# Designing a minibinder against the hydrogenase maturation factor HypA

This site on HypA, from a Thermoprotei archaeon, poses a mixed chemical problem. A strand edge offers backbone hydrogen bonds, while nearby helices set hydrophobic side chains among glutamates. A binder has to cover the nonpolar surface without stranding those charges away from water.

Target sequence: MHEWALAEAIIRCVEDATGGKGGVEEVYIVVGELQSIDLEVLRWALGELSRGTRLEQATFKFEVERAEFACRNCGKRWSLSDASLGEEEREAVHFVPELVHSFVKCPACGSPDFEVVKGRGVWVKYIRLREG

Starting binder: NILPVKKHIPMPVDWPLALLMLKILREKYRRKIRERPSPELKEVLRRVEDFIEEAERKVEEERNQ

Predicted starting complex, target first:
Amino acid sequence: MHEWALAEAIIRCVEDATGGKGGVEEVYIVVGELQSIDLEVLRWALGELSRGTRLEQATFKFEVERAEFACRNCGKRWSLSDASLGEEEREAVHFVPELVHSFVKCPACGSPDFEVVKGRGVWVKYIRLREG
Amino acid sequence: NILPVKKHIPMPVDWPLALLMLKILREKYRRKIRERPSPELKEVLRRVEDFIEEAERKVEEERNQ
């Protein structure tokens, strides 16, 4: 289950960032829409991995970053919902992000030459430390 | 007491699952082409088949480690 592996990586990131010490109140995680992560499964995995550790009382907050595309030919900006991407295509893009360029074209000019401005990747934005 | 991190999480790829998803997509596009062939659909299928080959190599590499 890839959410489990992601949760392990998030925990490692938090341990590295805090030096393995201190109280952690909150971990703020940004999840790109194109990653197709099941946030309920991710939340569950983080809860299991944090149990019995110094992270047990930490709150894991999630923000979903919507995908945004920008055409290099005409400058049009559009969203994933505007792309009419099928479920199989969306899931495949999660594993092979380069495939988005195979399925999506600029809705204004038809150009396949566009940039993914937002919505790819997972990252820890910040950690809120406990007082004391 | 905010520690800004701004660090991207390295995502380990589940190559066996990726391969399964790519094969599903291959069959979807094979069906579409049988119903209504087009150069655009054939190009998509070709790219999917290229990624299947890469995924197969990755699965084999992981077995040999």

The 65-residue binder lays its extended N-terminal segment along the target's strand and sets two helices against the surface around target Phe95 to Phe103. Every structure here, and every gain, loss or tie, is a computational estimate rather than a measurement. All replacements are in the binder, and each round builds on the running best.

## Round 1: L22W+L25M+Y29F

With L22W+L25M+Y29F, predicted binding weakens. The variant cannot be placed reliably, so its contacts are unknown. Tryptophan may be too bulky where binder Leu22 meets target Val96, and phenylalanine lacks the hydroxyl with which binder Tyr29 can hydrogen-bond to target Glu89. The starting design remains the running best.

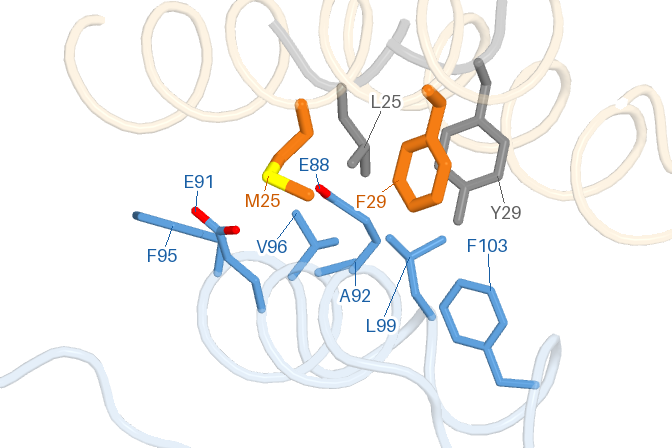
L25M and Y29F near target Glu88, Phe95 and Phe103, with old side chains gray, new ones orange and target residues blue. Throughout, dashed lines are the polar contacts of just the one model drawn; the text goes by what most predictions agree on, which may be fewer bonds.

## Round 2: V5Q+K6Y+F51V

V5Q+K6Y+F51V is predicted to leave the binder about as potent as the running best. Binder Gln5 keeps its backbone bond to target Lys125, while binder Tyr6 loses its own but reaches target Trp123. Binder Val51 still touches target Val96 and Leu99, though no longer Glu98. These trades may cancel, and none is kept.

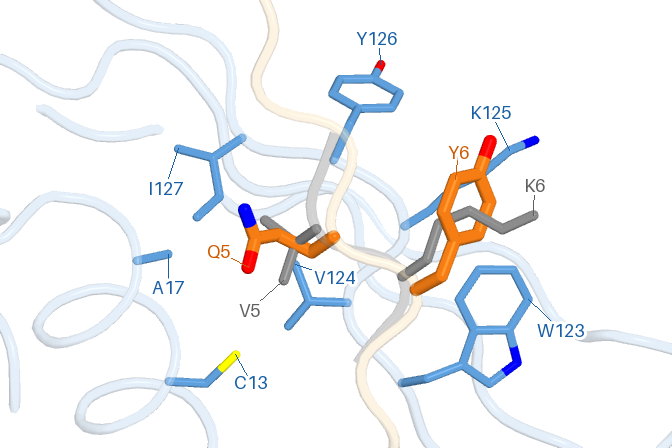
V5Q and K6Y beside target Trp123, Val124 and Lys125.

## Round 3: M11N+M21R+F51L

The binder with M11N+M21R+F51L is a stronger predicted hit than the running best. Binder Arg21 stays against target Phe95 and adds a hydrogen bond to its backbone, which methionine's side chain cannot donate. Binder Asn11 exchanges nonpolar contact with target Leu6 and Val122 for a hydrogen bond to His2, and binder Leu51 rests against target Glu98 and Leu99. The individual contributions are unresolved, and all three carry forward.

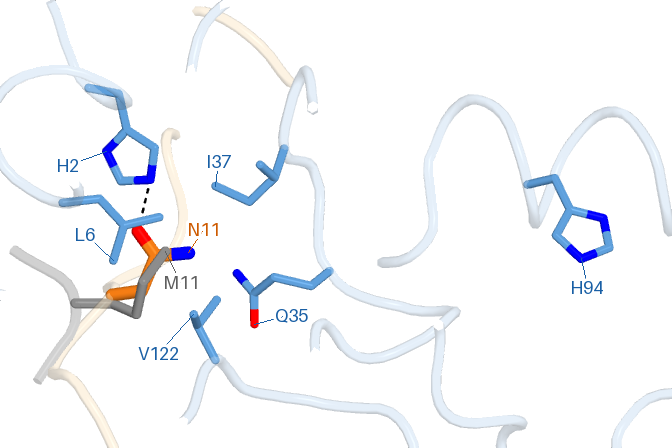
M11N near target His2, Leu6 and Val122.

## Round 4: P10L+I24Y

If P10L+I24Y is made, the binder is expected to bind about equally well. Binder position 10 has no lasting target contact as proline or leucine, and binder Tyr24 leans on target Phe95 just as isoleucine does. The larger side chains find no new partner and are dropped.

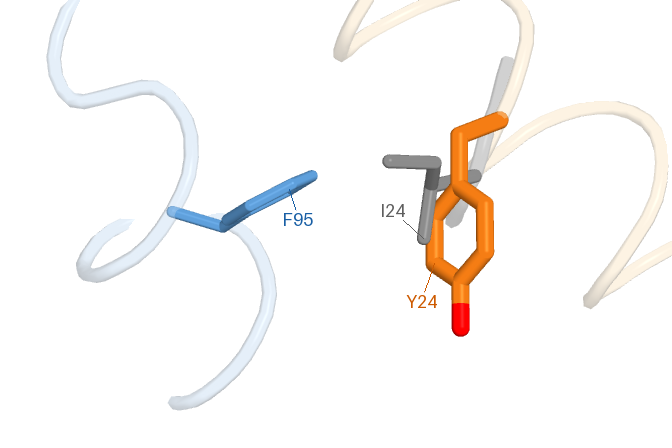
I24Y next to target Phe95.

## Round 5: R21Y+L51Y

Here R21Y+L51Y is examined, and predicted binding is greatly diminished. Binder Tyr21 touches target Glu91 and Phe95 but gives up arginine's hydrogen bond to the Phe95 backbone, a plausible cost. Binder Tyr51 shifts from target Glu98 toward Val96, and binder Val13 and Trp15 also lose Glu98. The running best stands.

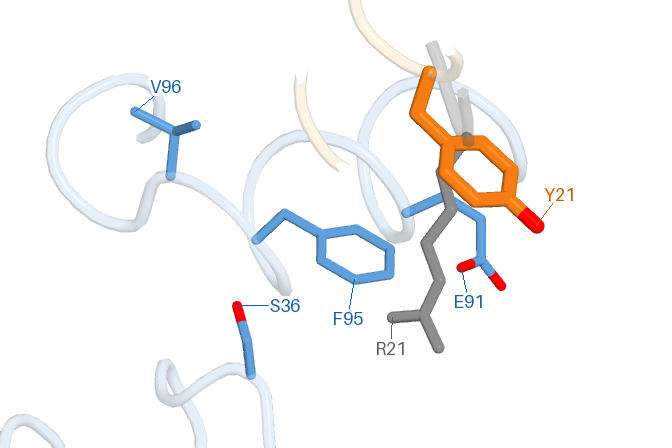
R21Y among target Ser36, Glu91, Phe95 and Val96.

## Round 6: L22I+V48P

With L22I+V48P, modelled binding weakens, and the pair is discarded. Binder Ile22 keeps target Val96 but no longer reaches Leu99, which binder Pro48 also leaves. Proline lacks the amide hydrogen that a helix needs, so it may distort the second helix as well as uncovering this hydrophobic patch.

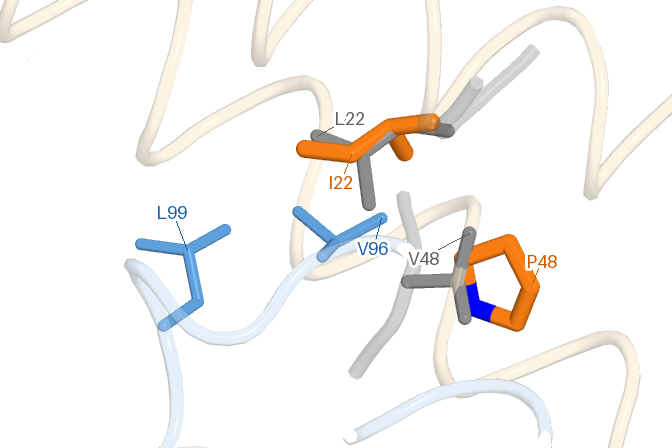
L22I and V48P facing target Val96 and Leu99.

## Round 7: P4G+L25S

P4G+L25S is predicted to make the binder less potent than the running best, which stays. Binder Leu25 covers target Ala92, Phe95 and Val96, whereas the small, polar serine only grazes the last two. Binder position 4 makes little contact either way, though glycine could loosen the strand.

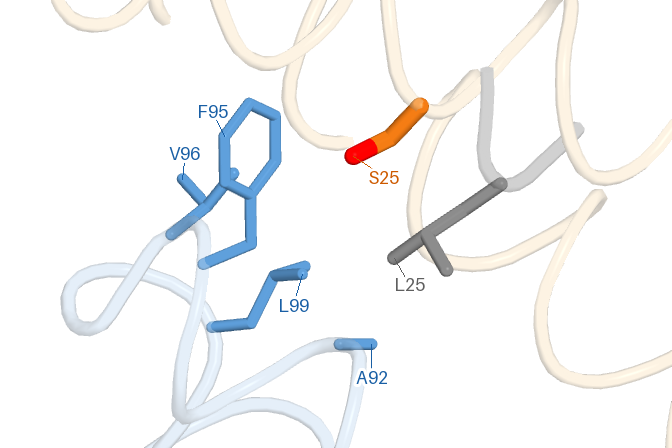
L25S opposite target Ala92, Phe95 and Val96.

## Round 8: K6N+N11M

The binder with K6N+N11M is a stronger predicted hit and becomes the running best. Restored binder Met11 gives up the hydrogen bond to target His2 and again fills the space by Leu6 and Val122. Binder Asn6 makes the same backbone bonds as lysine. Burying nonpolar surface may explain the gain, which would suggest that round 3 improves despite Asn11, but neither replacement is tested alone.

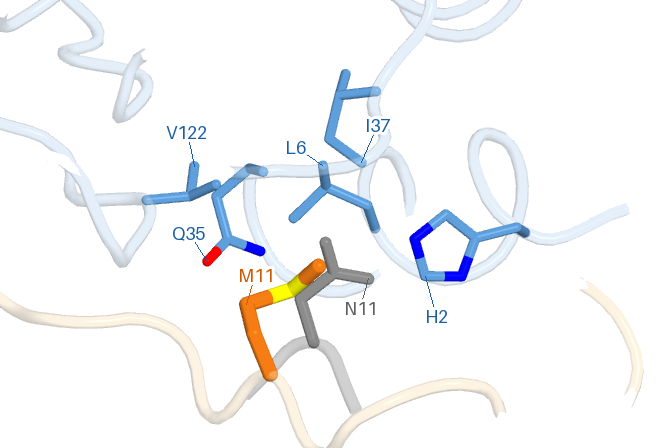
N11M near target His2, Leu6 and Val122.

## Round 9: I2V+E53V

If I2V+E53V is made, the binder should bind about equally well by prediction. Binder Val2 preserves isoleucine's contacts with target Tyr126 and Arg128, and binder position 53 stays off the interface. Neither replacement is retained.

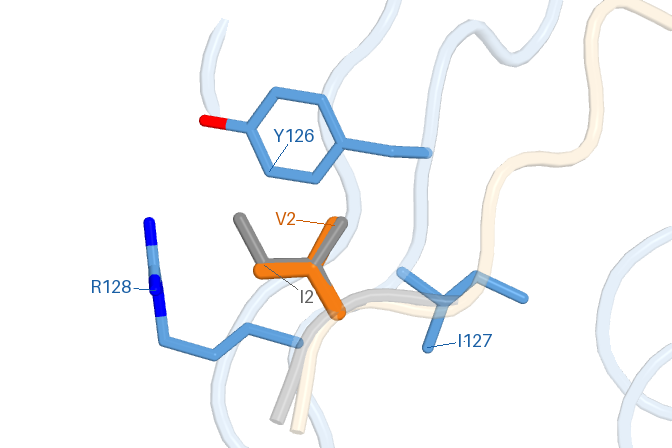
I2V beside target Tyr126 and Arg128.

## Round 10: I9V+V48M

Here I9V+V48M is examined, and computed binding falls steeply. Binder Val9 keeps isoleucine's contacts with target Leu6, Ala9 and Val122 and adds Ile10, so its contacts do not explain the drop. Binder Met48 largely loses target Leu99, and binder Leu25 leaves Phe95 and Val96. The longer methionine may unseat the helices. The running best is unchanged.

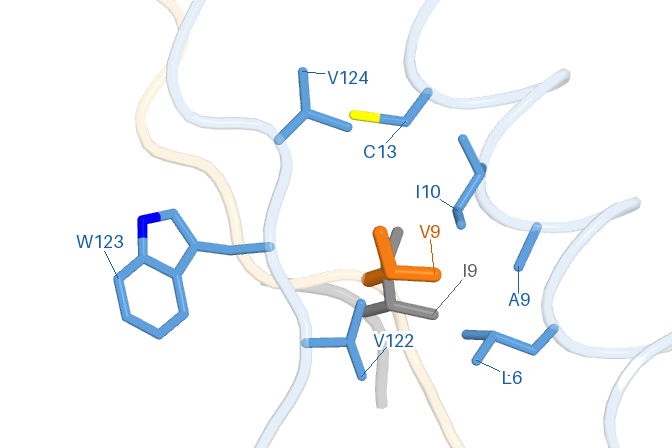
I9V among target Leu6, Ala9, Ile10 and Val122.

## Round 11: L17F+L51I

With L17F+L51I, predicted binding weakens, and neither is kept. Binder Phe17 loses leucine's contact with target His2, while binder Ile51 holds target Leu99 but swaps Glu98 for Ser102. Binder Lys28 also loses its salt bridge to target Glu88, hinting at a shift beyond the replaced positions.

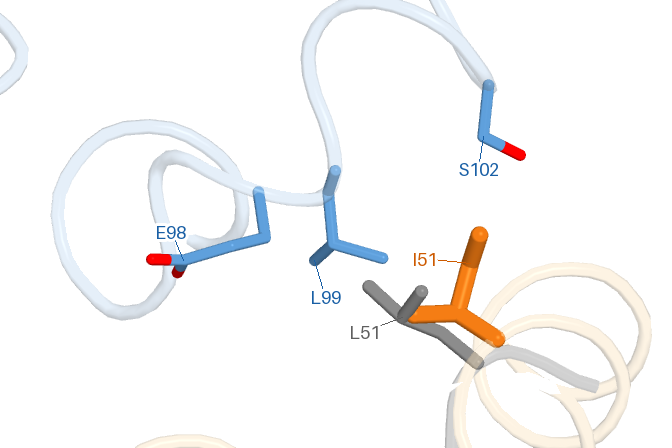
L51I near target Glu98, Leu99 and Ser102.

## Round 12: A18T+V44N

A18T+V44N is predicted to make the binder more potent, and both enter the running best. Binder Thr18 makes contact with target Glu98, which alanine only brushes. Binder Asn44 keeps valine's contacts with target Glu89 and Phe103 and adds a hydrogen bond to Glu89. Small polar groups plausibly suit these acidic neighbours, even though binder Leu25 loses target Phe95 and Val96.

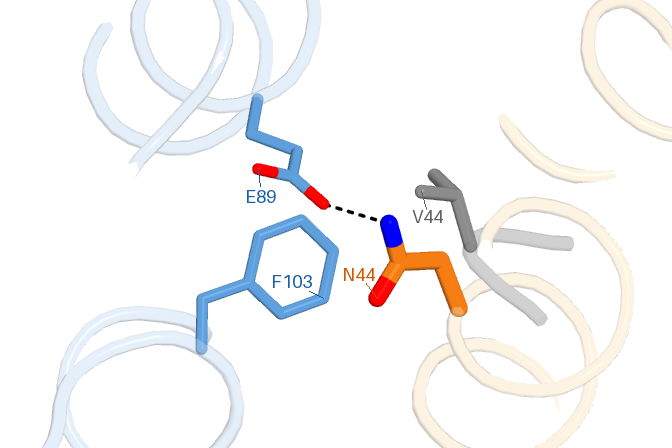
V44N beside target Glu89 and Phe103.

## Round 13: I2T+R47G

The binder with I2T+R47G is a comparable predicted hit, so the running best stays. Binder Thr2 keeps target Tyr126 but loses Arg128. Glycine at binder position 47 forfeits a hydrogen bond to the backbone of target Ser102 and contact with Phe103. It also removes a positive charge near target Lys105, which may offset those losses.

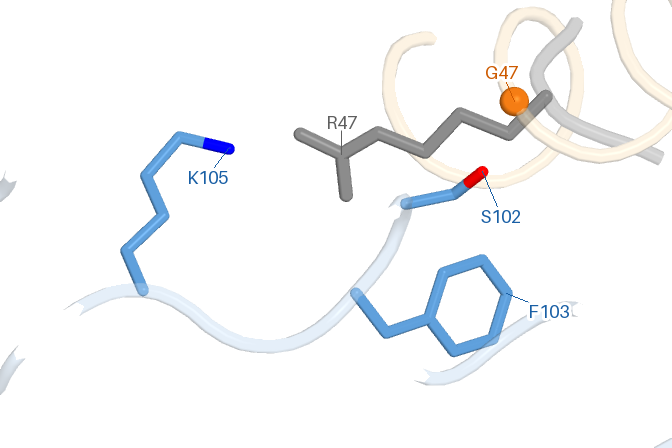
R47G near target Ser102, Phe103 and Lys105.

## Round 14: I2V+K7Q

If I2V+K7Q is made, modelled binding is about as good as before. Binder Val2 again matches isoleucine. Binder Gln7, like lysine, touches target Cys13 and pairs with the Val124 backbone, so the charge appears dispensable. Neither carries forward.

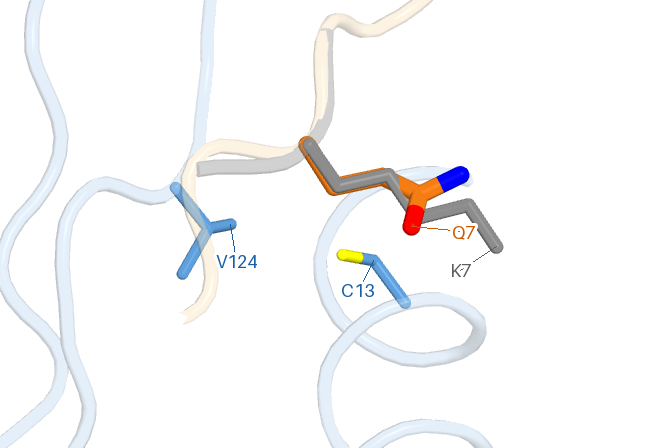
K7Q next to target Cys13 and Val124.

## Round 15: M11N+R36G+N44M

Here M11N+R36G+N44M is examined, and predicted binding is diminished. Binder Asn11 hydrogen-bonds to target His2 and Gln35 but leaves Val122, while binder Met44 gains contact with target Glu88 and loses the hydrogen bond to Glu89. Binder position 36 stays clear of the target. The loss is consistent with rounds 8 and 12, and the running best holds.

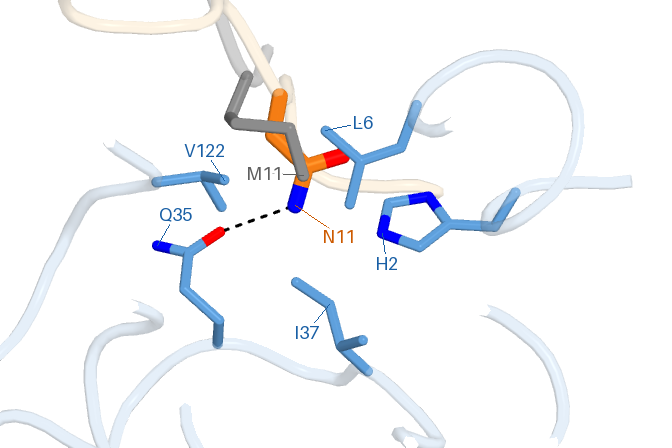
M11N among target His2, Leu6, Gln35 and Val122.

## Round 16: L3I+L51G

With L3I+L51G, predicted binding holds roughly steady, and neither is adopted. Binder Ile3 keeps its backbone bond to target Ile127 as its side chain turns toward Leu129. Binder Gly51 abandons target Glu98 and Leu99, and binder Val48 loses Leu99, while binder Leu25 regains Phe95 and Val96. Position 51 thus seems dispensable, pointing toward its partner replacements in rounds 5 and 11.

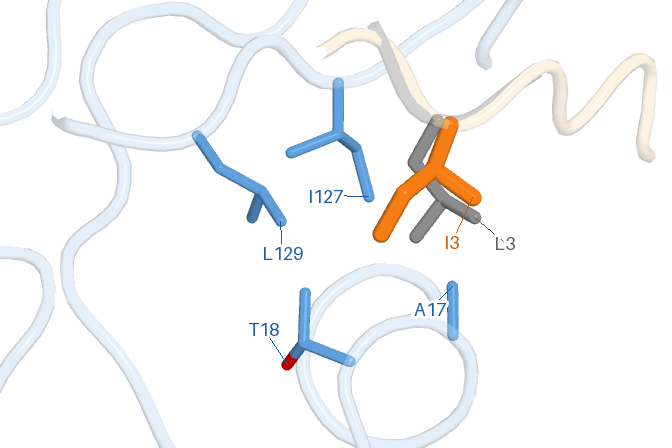
L3I near target Ala17, Ile127 and Leu129.

## Round 17: V5W+R21S+L25F

V5W+R21S+L25F is predicted to make the binder far less potent, and the running best stays. No dependable bound structure emerges, so explanations are tentative. Serine is probably too short to replace binder Arg21's hydrogen bonds to target Ser36 and the Phe95 backbone. The new rings may also crowd the spaces by target Ile127 and Ala92.

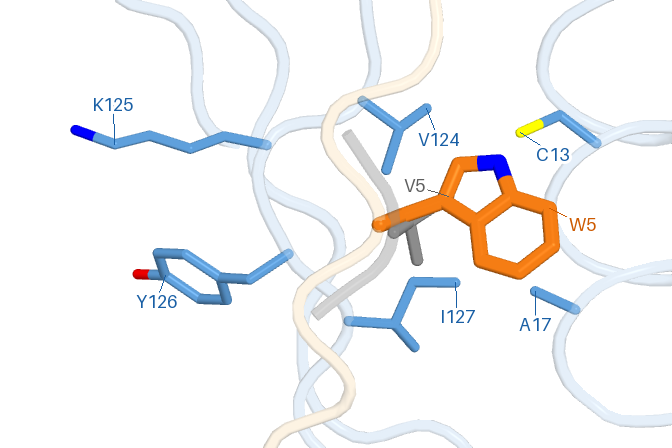
V5W among target Ala17, Val124, Tyr126 and Ile127.

## Round 18: I2Q+L3F

The binder with I2Q+L3F is a comparable predicted hit and is not carried forward. Binder Gln2 still lies against target Tyr126 and Arg128. Binder Phe3 keeps leucine's contacts and backbone bond and extends to target Leu129, suggesting spare room at this end of the strand.

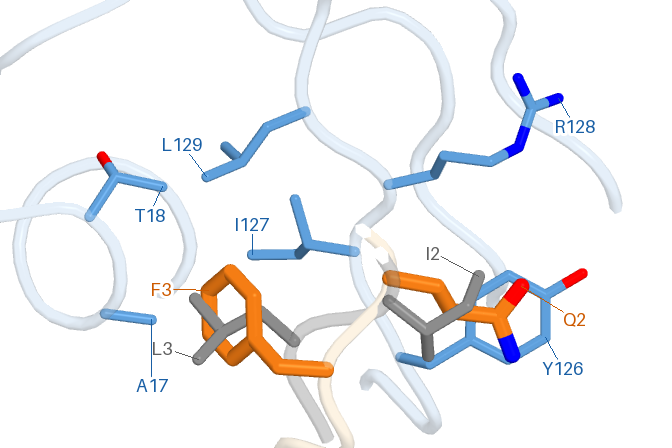
L3F and I2Q beside target Tyr126, Ile127, Arg128 and Leu129.

## Round 19: N6K+R21M+N44V

If N6K+R21M+N44V is made, the binder is expected to bind much worse. All three restore starting residues. Binder Lys6 keeps the backbone pairing, but binder Met21 loses the hydrogen bonds to target Ser36 and Phe95, and binder Val44 loses the one to Glu89. These polar links are the likeliest cost, and the running best stands.

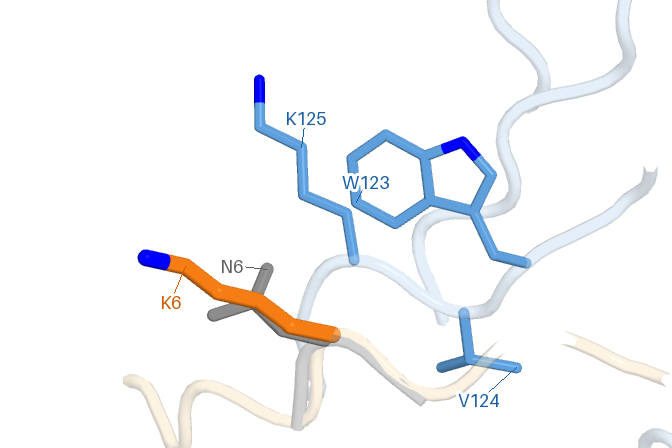
N6K alongside target Trp123, Val124 and Lys125.

## What the predictions favor

The best design overall comes from round 12 and carries K6N+A18T+M21R+V44N+F51L. Its predicted binding is far better than the start's, and its interface is modelled with confidence.

Final binder: NILPVNKHIPMPVDWPLTLLRLKILREKYRRKIRERPSPELKENLRRVEDLIEEAERKVEEERNQ

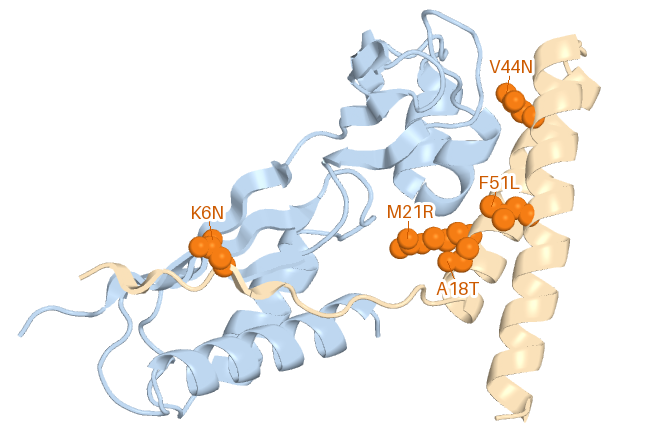
The whole final complex, with the target pale blue, the binder pale orange and side chains that differ from the start as orange spheres.

The predictions favor backbone pairing along target Val122 to Leu129, with binder Ile9 and Met11 supplying hydrophobic side chains near target Leu6 and Val122. Binder positions 2, 3 and 7 tolerate the alternatives tried, probably because the main chain does much of the work there.

On the helices, they favor hydrogen-bond donors around an aliphatic centre. Binder Arg21 covers target Phe95 while bonding to its backbone and to Ser36, binder Asn44 bonds to target Glu89, and binder Thr18 meets target Glu98. Between them, binder Leu22, Leu25 and Val48 cover target Ala92, Val96 and Leu99. Binder positions 47 and 51 appear more forgiving.

Because replacements always come in groups, each preference is an inference. Still, the predictions argue against removing Arg21, putting a nonpolar residue at position 44, placing proline in the second helix, or reshaping positions 22, 25 and 48, where every replacement tried belongs to a variant with weaker predicted binding.